Researcher: The target is an archaeal PTS EIIA type-2 domain-containing protein. The site spans helices, strands and loops, mixing hydrophobic and charged residues.

Target sequence: MYLKLLFSARMNISRMRMFKIILERELPELVIIIGIANFRHRIEALKEISQFLMRRKIVSKDYLRALIEREERYPTGLRISRDLAVALPHAHIRYTLKQALMVALLEHPIEFKCMGSPDKTVMVQAIIIVAVKNLERSTKILRRLGDLLSKETFSRAIWMKDSDYLLKLLTSLCSEDCQLKQSSFSES

Starting minibinder: MDEEEEETLRRIRRAFLEWLREERRKGVSGFSFNVFVFLAIIAFAMFNGEPDDDVARELRREARDAE

Computed backbone of the complex, before any changes:
């Protein structure tokens, strides 16, 4: 009897494809969310992430369909260094109810088709969701995200699954935390 | 599309093109430049809703040329 209960509990966890939020920081204009997940396939990942965002009232109900359709037409697998790739699934801002930046750290890499080259694939180690409503502010965040994705410190944070340091890096994309301005100050 | 949205779209295009030129002038590597180009494409697609318009096509051409 106890062995059956133990097997049943372990099988339920494996079947559910664990997706767990481990860190969250709510800033005035942006919610930062870091999760850990073990997804089997990109469609499962997009479904689970979208359902989470919908339950949290971050995105509207049509977001899931829009996200999957966009990924099929315009894949977002992107190699950011020799050893690391990420996915950047996105949908129209009309589906965004609350601004958020979410990183799902993958315990096992999953396959995405390559951005710009859909005949190729890449194994991604993180899925990054940017949900924005204000377009001018979104431009600034996206440019800063581009700079961050280019840095070795970001790749190391993903590789090591250093969620606390990753939260610090992601928080630095927002204007309201001036810690980065102070760091830049020390360089001059 | 109303005039306010059109003006916002022009500002976005200008901001990302200026950013891409600045990064290329810095001698940014192939991976990093591709990230910047594709984030610009994502930004435009998120606002416009359709990523295969003339702007998105032009940005993709620039990405291929940079590789």
């Amino acid at each position: 009897m106890y062995l059956k209960l133990l097997f049943s509990a372990r099988m339920n966890i494996s079947r559910m494809r664990m997706f767990k939020i481990i860190l969250e920081r709510e800033l005035p204009e942006l919610v930062i969310i870091i999760g850990i997940a073990n997804f089997r396939h990109r469609i499962e990942a997009l479904k689970e992430i979208s359902q989470f965002l919908m339950r949290r009232k971050i995105v509207s109900k049509d977001y899931l369909r829009a996200l999957i359709e966009r990924e099929e037409r315009y894949p977002t697998g992107l190699r950011i260094s020799r050893d690391l790739a990420v996915a950047l699934p996105h949908a129209h801002i009309r589906y965004t109810l609350k601004q958020a930046l979410m990183v799902a750290l993958l315990e096992h890499p999953i396959e995405f088709k390559c951005m710009g080259s859909p005949d190729k694939t890449v194994m991604v180690q993180a899925i990054i969701i940017v949900a924005v409503k204000n377009l001018e502010r979104s431009t600034k965040i996206l440019r800063r995200l581009g700079d961050l994705l280019s840095k070795e410190t970001f790749s190391r944070a993903i590789w090591m699954k250093d969620s606390d340091y990753l939260l610090k890096l992601l928080t630095s994309l927002c204007s309201e935390d001036c810690q980065l301005k102070q760091s830049s100050f020390s360089e001059s | 599309m109303d005039e306010e949205e059109e003006e916002t779209l022009r500002r976005i295009r200008r901001a990302f093109l200026e950013w891409l030129r600045e990064e290329r002038r810095k001698g940014v590597s192939g991976f990093s430049f591709n990230v910047f180009v594709f984030l610009a494409i994502i930004a435009f697609a998120m606002f416009n809703g359709e990523p295969d318009d003339d702007v998105a096509r032009e940005l993709r051409r620039e990405a291929r040329d940079a590789e």

Modeller: Every structure and binding effect here is computed, not measured. The binder has 67 residues, so all higher residue numbers belong to the target.

Researcher: Does G49R+E50A cost us any binding?

Modeller: Yes, predicted binding falls sharply. In the binder's loop, Gly49 hydrogen-bonds through its backbone to target Arg70, and Glu50 forms a salt bridge with Arg73. The variant cannot be placed reliably, so its contacts are unknown. The start remains the running best.

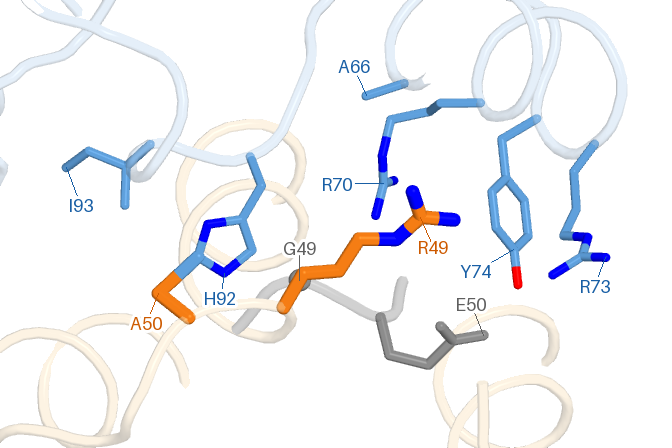
G49R+E50A near target Arg70 and Arg73, with old side chains gray, new ones orange and target residues blue. In every panel, a dashed line is a polar contact in that particular model; only those that persist from model to model count as bonds in the text.

Researcher: Does F38I+I42T hurt or help?

Modeller: It hurts predicted binding. On the second helix, position 38 keeps target Leu78 and Met115 but loses Gly116, while position 42 keeps only His90, losing Leu88 and Met115. Threonine's hydroxyl may suit this largely hydrophobic patch poorly.

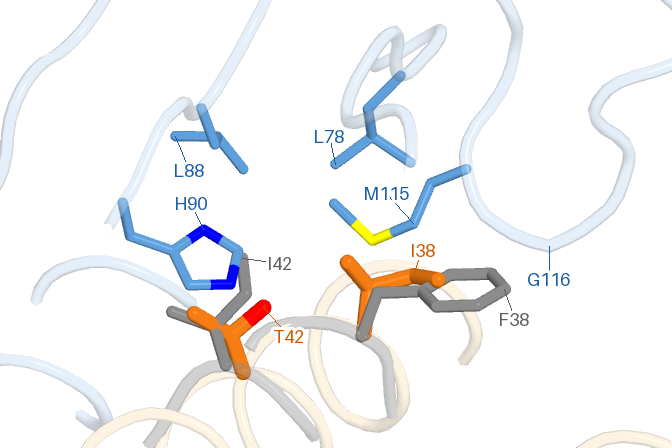
F38I+I42T beside target Leu78, Leu88, His90 and Met115.

Researcher: Does F38N+I42V+F47L strengthen or weaken the complex?

Modeller: It strengthens the modelled complex and becomes the running best. Asn38 and Val42 give up the same contacts as in the previous trial, although valine keeps position 42 nonpolar. Leu47 preserves phenylalanine's packing against target Ile93 and Leu135 and its backbone bond to His92. The contacts don't explain the gain.

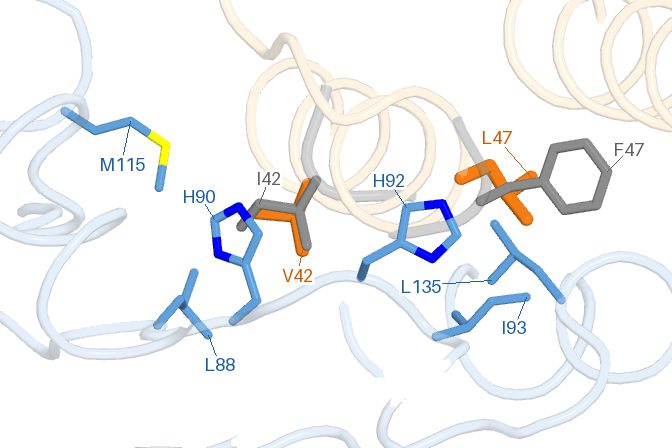
F47L and I42V among target His90, His92, Ile93 and Leu135.

Researcher: Which direction does binding move with D52L+R60S?

Modeller: Downward, in the prediction. Loop residue Asp52 rests against target Tyr74, and Arg60 on the third helix grazes Met115 and Gly116. Neither replacement holds a lasting contact, suggesting these peripheral positions contribute.

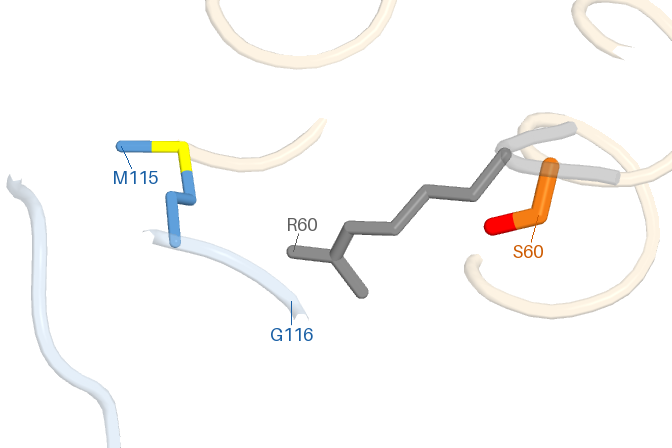
R60S near target Met115 and Gly116.

Researcher: Is E50V+R60I enhancing, neutral or detrimental?

Modeller: Detrimental to predicted affinity. Val50 trades glutamate's hydrogen bond to target Tyr74 for packing, and Ile60 loses the light touch on Met115 and Gly116. This trial and the previous one both remove Arg60, but neither isolates it.

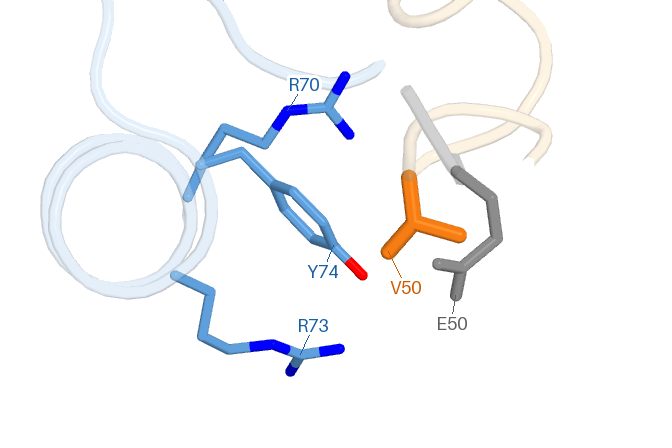
E50V near target Arg70, Arg73 and Tyr74.

Researcher: Does R11H+S32F cost us anything?

Modeller: Yes, a great deal of predicted binding. Phe32 lies against target Ser150, which serine only brushes, but His11 on the first helix loses arginine's salt bridge to Glu136. Histidine, shorter and mostly uncharged, probably cannot replace that pairing.

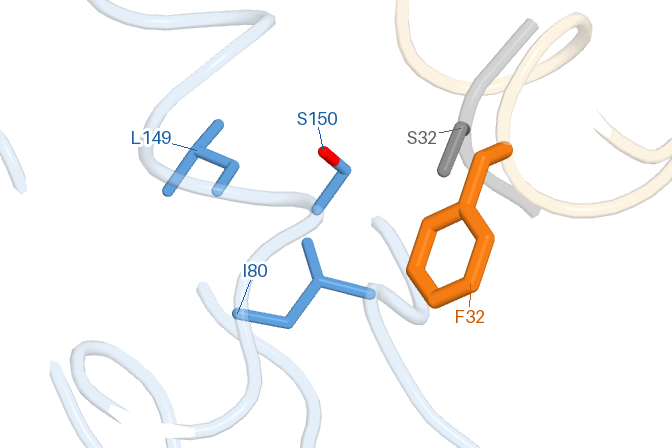
S32F beside target Ile80, Leu149 and Ser150.

Researcher: Say whether V35I+E50D hurts or helps.

Modeller: It helps predicted binding, and both swaps join the running best. On the second helix, Ile35 keeps target Ile80 and Leu149 and adds Gly146 and Ser150, plausibly filling space with its extra carbon. Asp50 loses the hydrogen bond to Tyr74. Elsewhere, binder Glu5 gains a hydrogen bond to His92, while backbone bonds from Leu47 and Gly49 disappear. Neither swap can take sole credit.

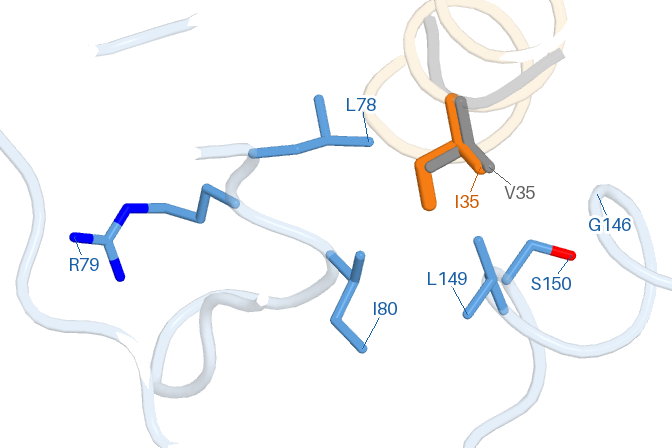
V35I among target Ile80, Gly146, Leu149 and Ser150.

Researcher: Is the complex stronger or weaker with S32R+L39F+N48Q?

Modeller: Weaker, as modelled. Arg32 gains a salt bridge to target Asp147 and a hydrogen bond to Ser150, but approaches positively charged Lys151. Phe39 extends leucine's packing to Leu88, Leu142 and Leu149, while loop residue Gln48 nearly lets go of His92. Repulsion or crowding may outweigh the added contacts.

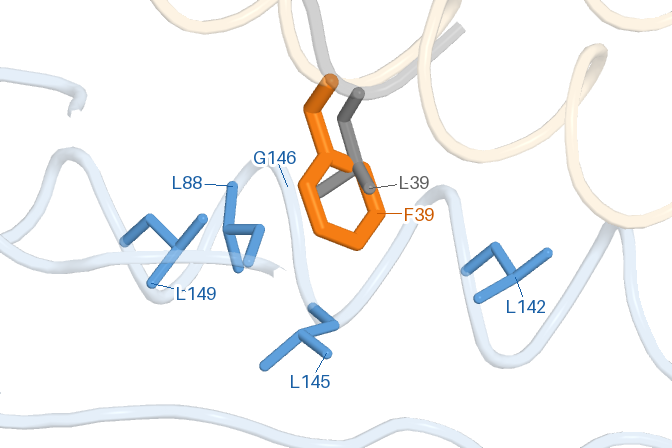
L39F among target Leu88, Leu142, Leu145 and Leu149.

Researcher: Which way does binding go with W19Q+F36R+V42H?

Modeller: Steeply downward, by prediction. Gln19 still meets target Arg143, Arg36 loses Gly146 but pairs with Asp147, and His42 adds Thr76 and a hydrogen bond to His90. The new polar contacts probably fail to repay the loss of hydrophobic surface.

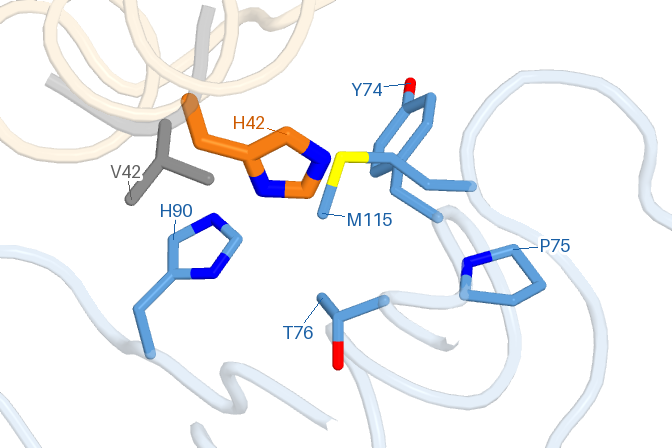
V42H beside target Thr76, His90 and Met115.

Researcher: How would you classify R11Y+F16K?

Modeller: Strongly detrimental to computed affinity. Tyr11 loses the Glu136 salt bridge and merely skims target Glu187. Phe16 lies across Thr139, Leu142 and Arg143, whereas Lys16 finds no stable partner, perhaps repelled by Arg143. The first helix appears to lose both charge pairing and packing.

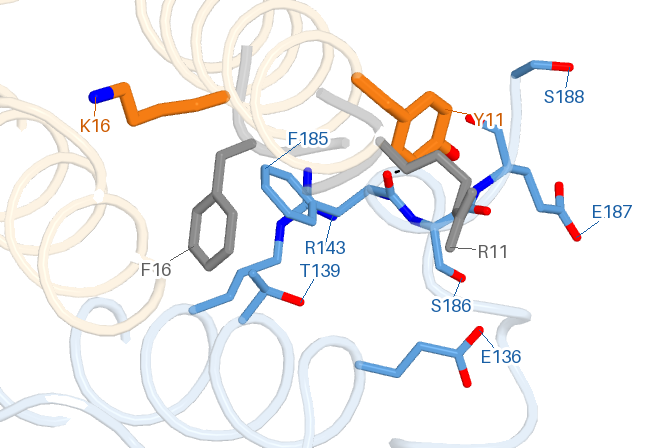
R11Y+F16K with target Glu136, Thr139, Arg143 and Glu187.

Researcher: Is there a binding cost to F31M+S32Q?

Modeller: No, predicted binding improves, making this the running best. Early in the second helix, Met31 keeps target Arg79 and Ser81 and exchanges Arg82 for Ile80. Gln32 hydrogen-bonds to Ser150, which serine scarcely reaches. Methionine's flexibility, glutamine's uncharged reach or both could be responsible.

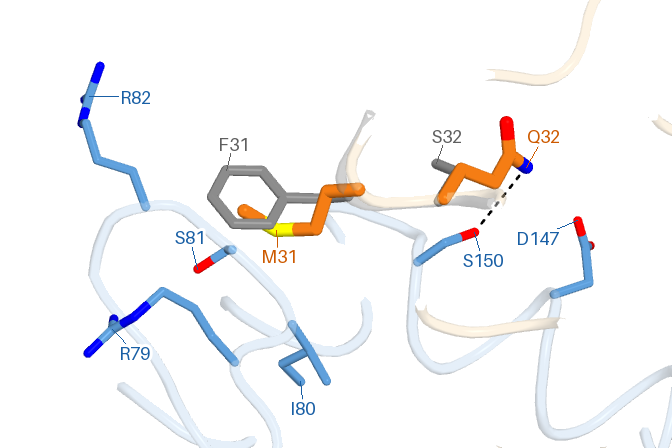
F31M+S32Q beside target Arg79, Ile80, Ser81 and Ser150.

Researcher: Does I12N+N38R help or hurt?

Modeller: It hurts predicted binding badly. Asn12 still touches target Leu135 and Glu136, and Arg38 still touches Leu78 and Met115, but hydrogen bonds to His92 and Arg70 from binder Glu5 and Ala45 vanish. Putting an amide against Leu135, or a charge against Leu78, may carry a desolvation cost.

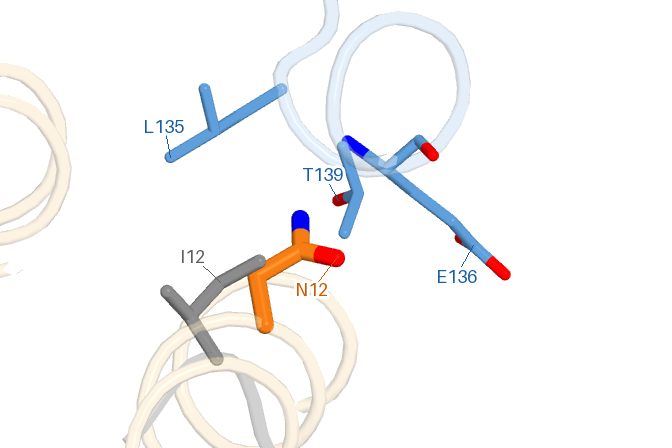
I12N near target Leu135, Glu136 and Thr139.

Researcher: Does E5D+F36L+D52F strengthen or weaken the complex?

Modeller: It weakens the predicted complex. Asp5 loses the hydrogen bond to target His92, and Leu36 keeps Gly146 but loses Asp147; both may be too short. Phe52 sits against Tyr74, as aspartate does.

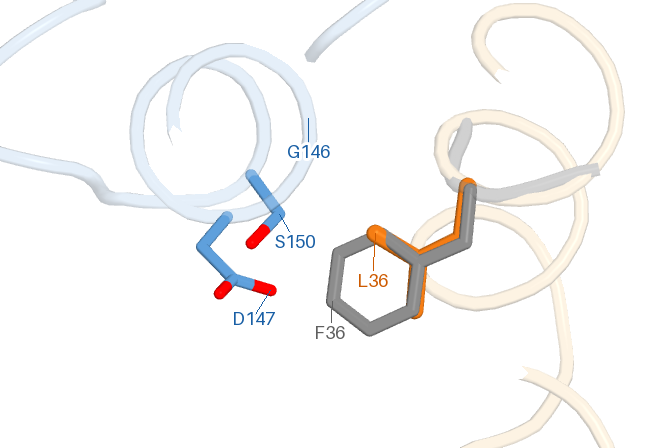
F36L beside target Gly146, Asp147 and Ser150.

Researcher: Where does binding move with R11L+A43E+L47K?

Modeller: Far downward, in the prediction. Leu11 forfeits the Glu136 salt bridge. On the second helix, Glu43 and Lys47 both hydrogen-bond to target Thr139, but position 43 leaves Leu135 and position 47 leaves Ile93. Burying charges near these hydrophobic residues may compound the loss.

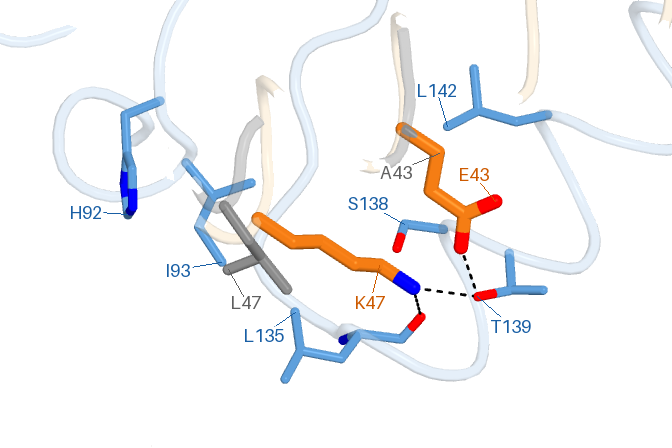
L47K and A43E among target Ile93, Leu135, Thr139 and Leu142.

Researcher: Classify E23K+M46L: enhancing, neutral or detrimental?

Modeller: Detrimental to expected affinity. On the first helix, Lys23 pairs with target Asp147, where glutamate has no stable contact. Leu46 keeps methionine's backbone bond to Ile93 and packs there, but loses Val130. Binder Gln32 also loses its bond to Ser150. Branched leucine may fit less well than flexible methionine.

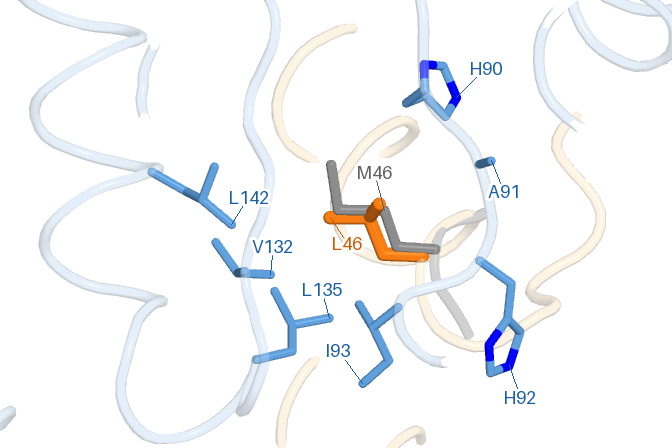
M46L among target His90, Ile93 and Leu135.

Researcher: Which design is best overall?

Modeller: The one carrying F31M+S32Q+V35I+F38N+I42V+F47L+E50D. Its interface is confidently modelled, and its predicted binding is far better than the start's.

Final sequence: MDEEEEETLRRIRRAFLEWLREERRKGVSGMQFNIFVNLAIVAFAMLNGDPDDDVARELRREARDAE

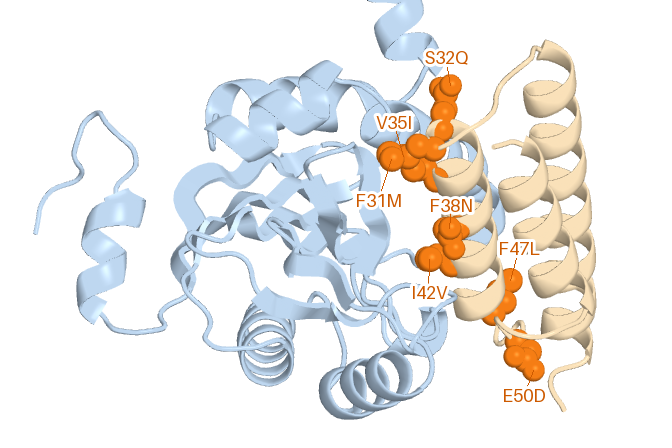
The final complex, with the target pale blue, the binder pale orange and side chains that differ from the start as orange spheres.

Researcher: What does this target want from a binder?

Modeller: The swaps come in groups, so individual preferences are inferences. The predictions favor a mostly hydrophobic second helix: flexible Met31 and branched Ile35 by target Ile80, aromatic Phe36 over Gly146, small Val42 by His90, and Met46 and Leu47 by Ile93 and Leu135. Neutral amides fit alongside, with Gln32 reaching Ser150 and Asn38 tolerated by Leu78.

On the first helix, they favor Arg11 paired with Glu136, Glu5 reaching His92, nonpolar Ile12 against Leu135, and aromatic Phe16 and Trp19 against Arg143. They disfavor removing Arg11, stripping the peripheral contacts of Asp52 and Arg60, and putting charges on the packed face, even where new hydrogen bonds or salt bridges appear.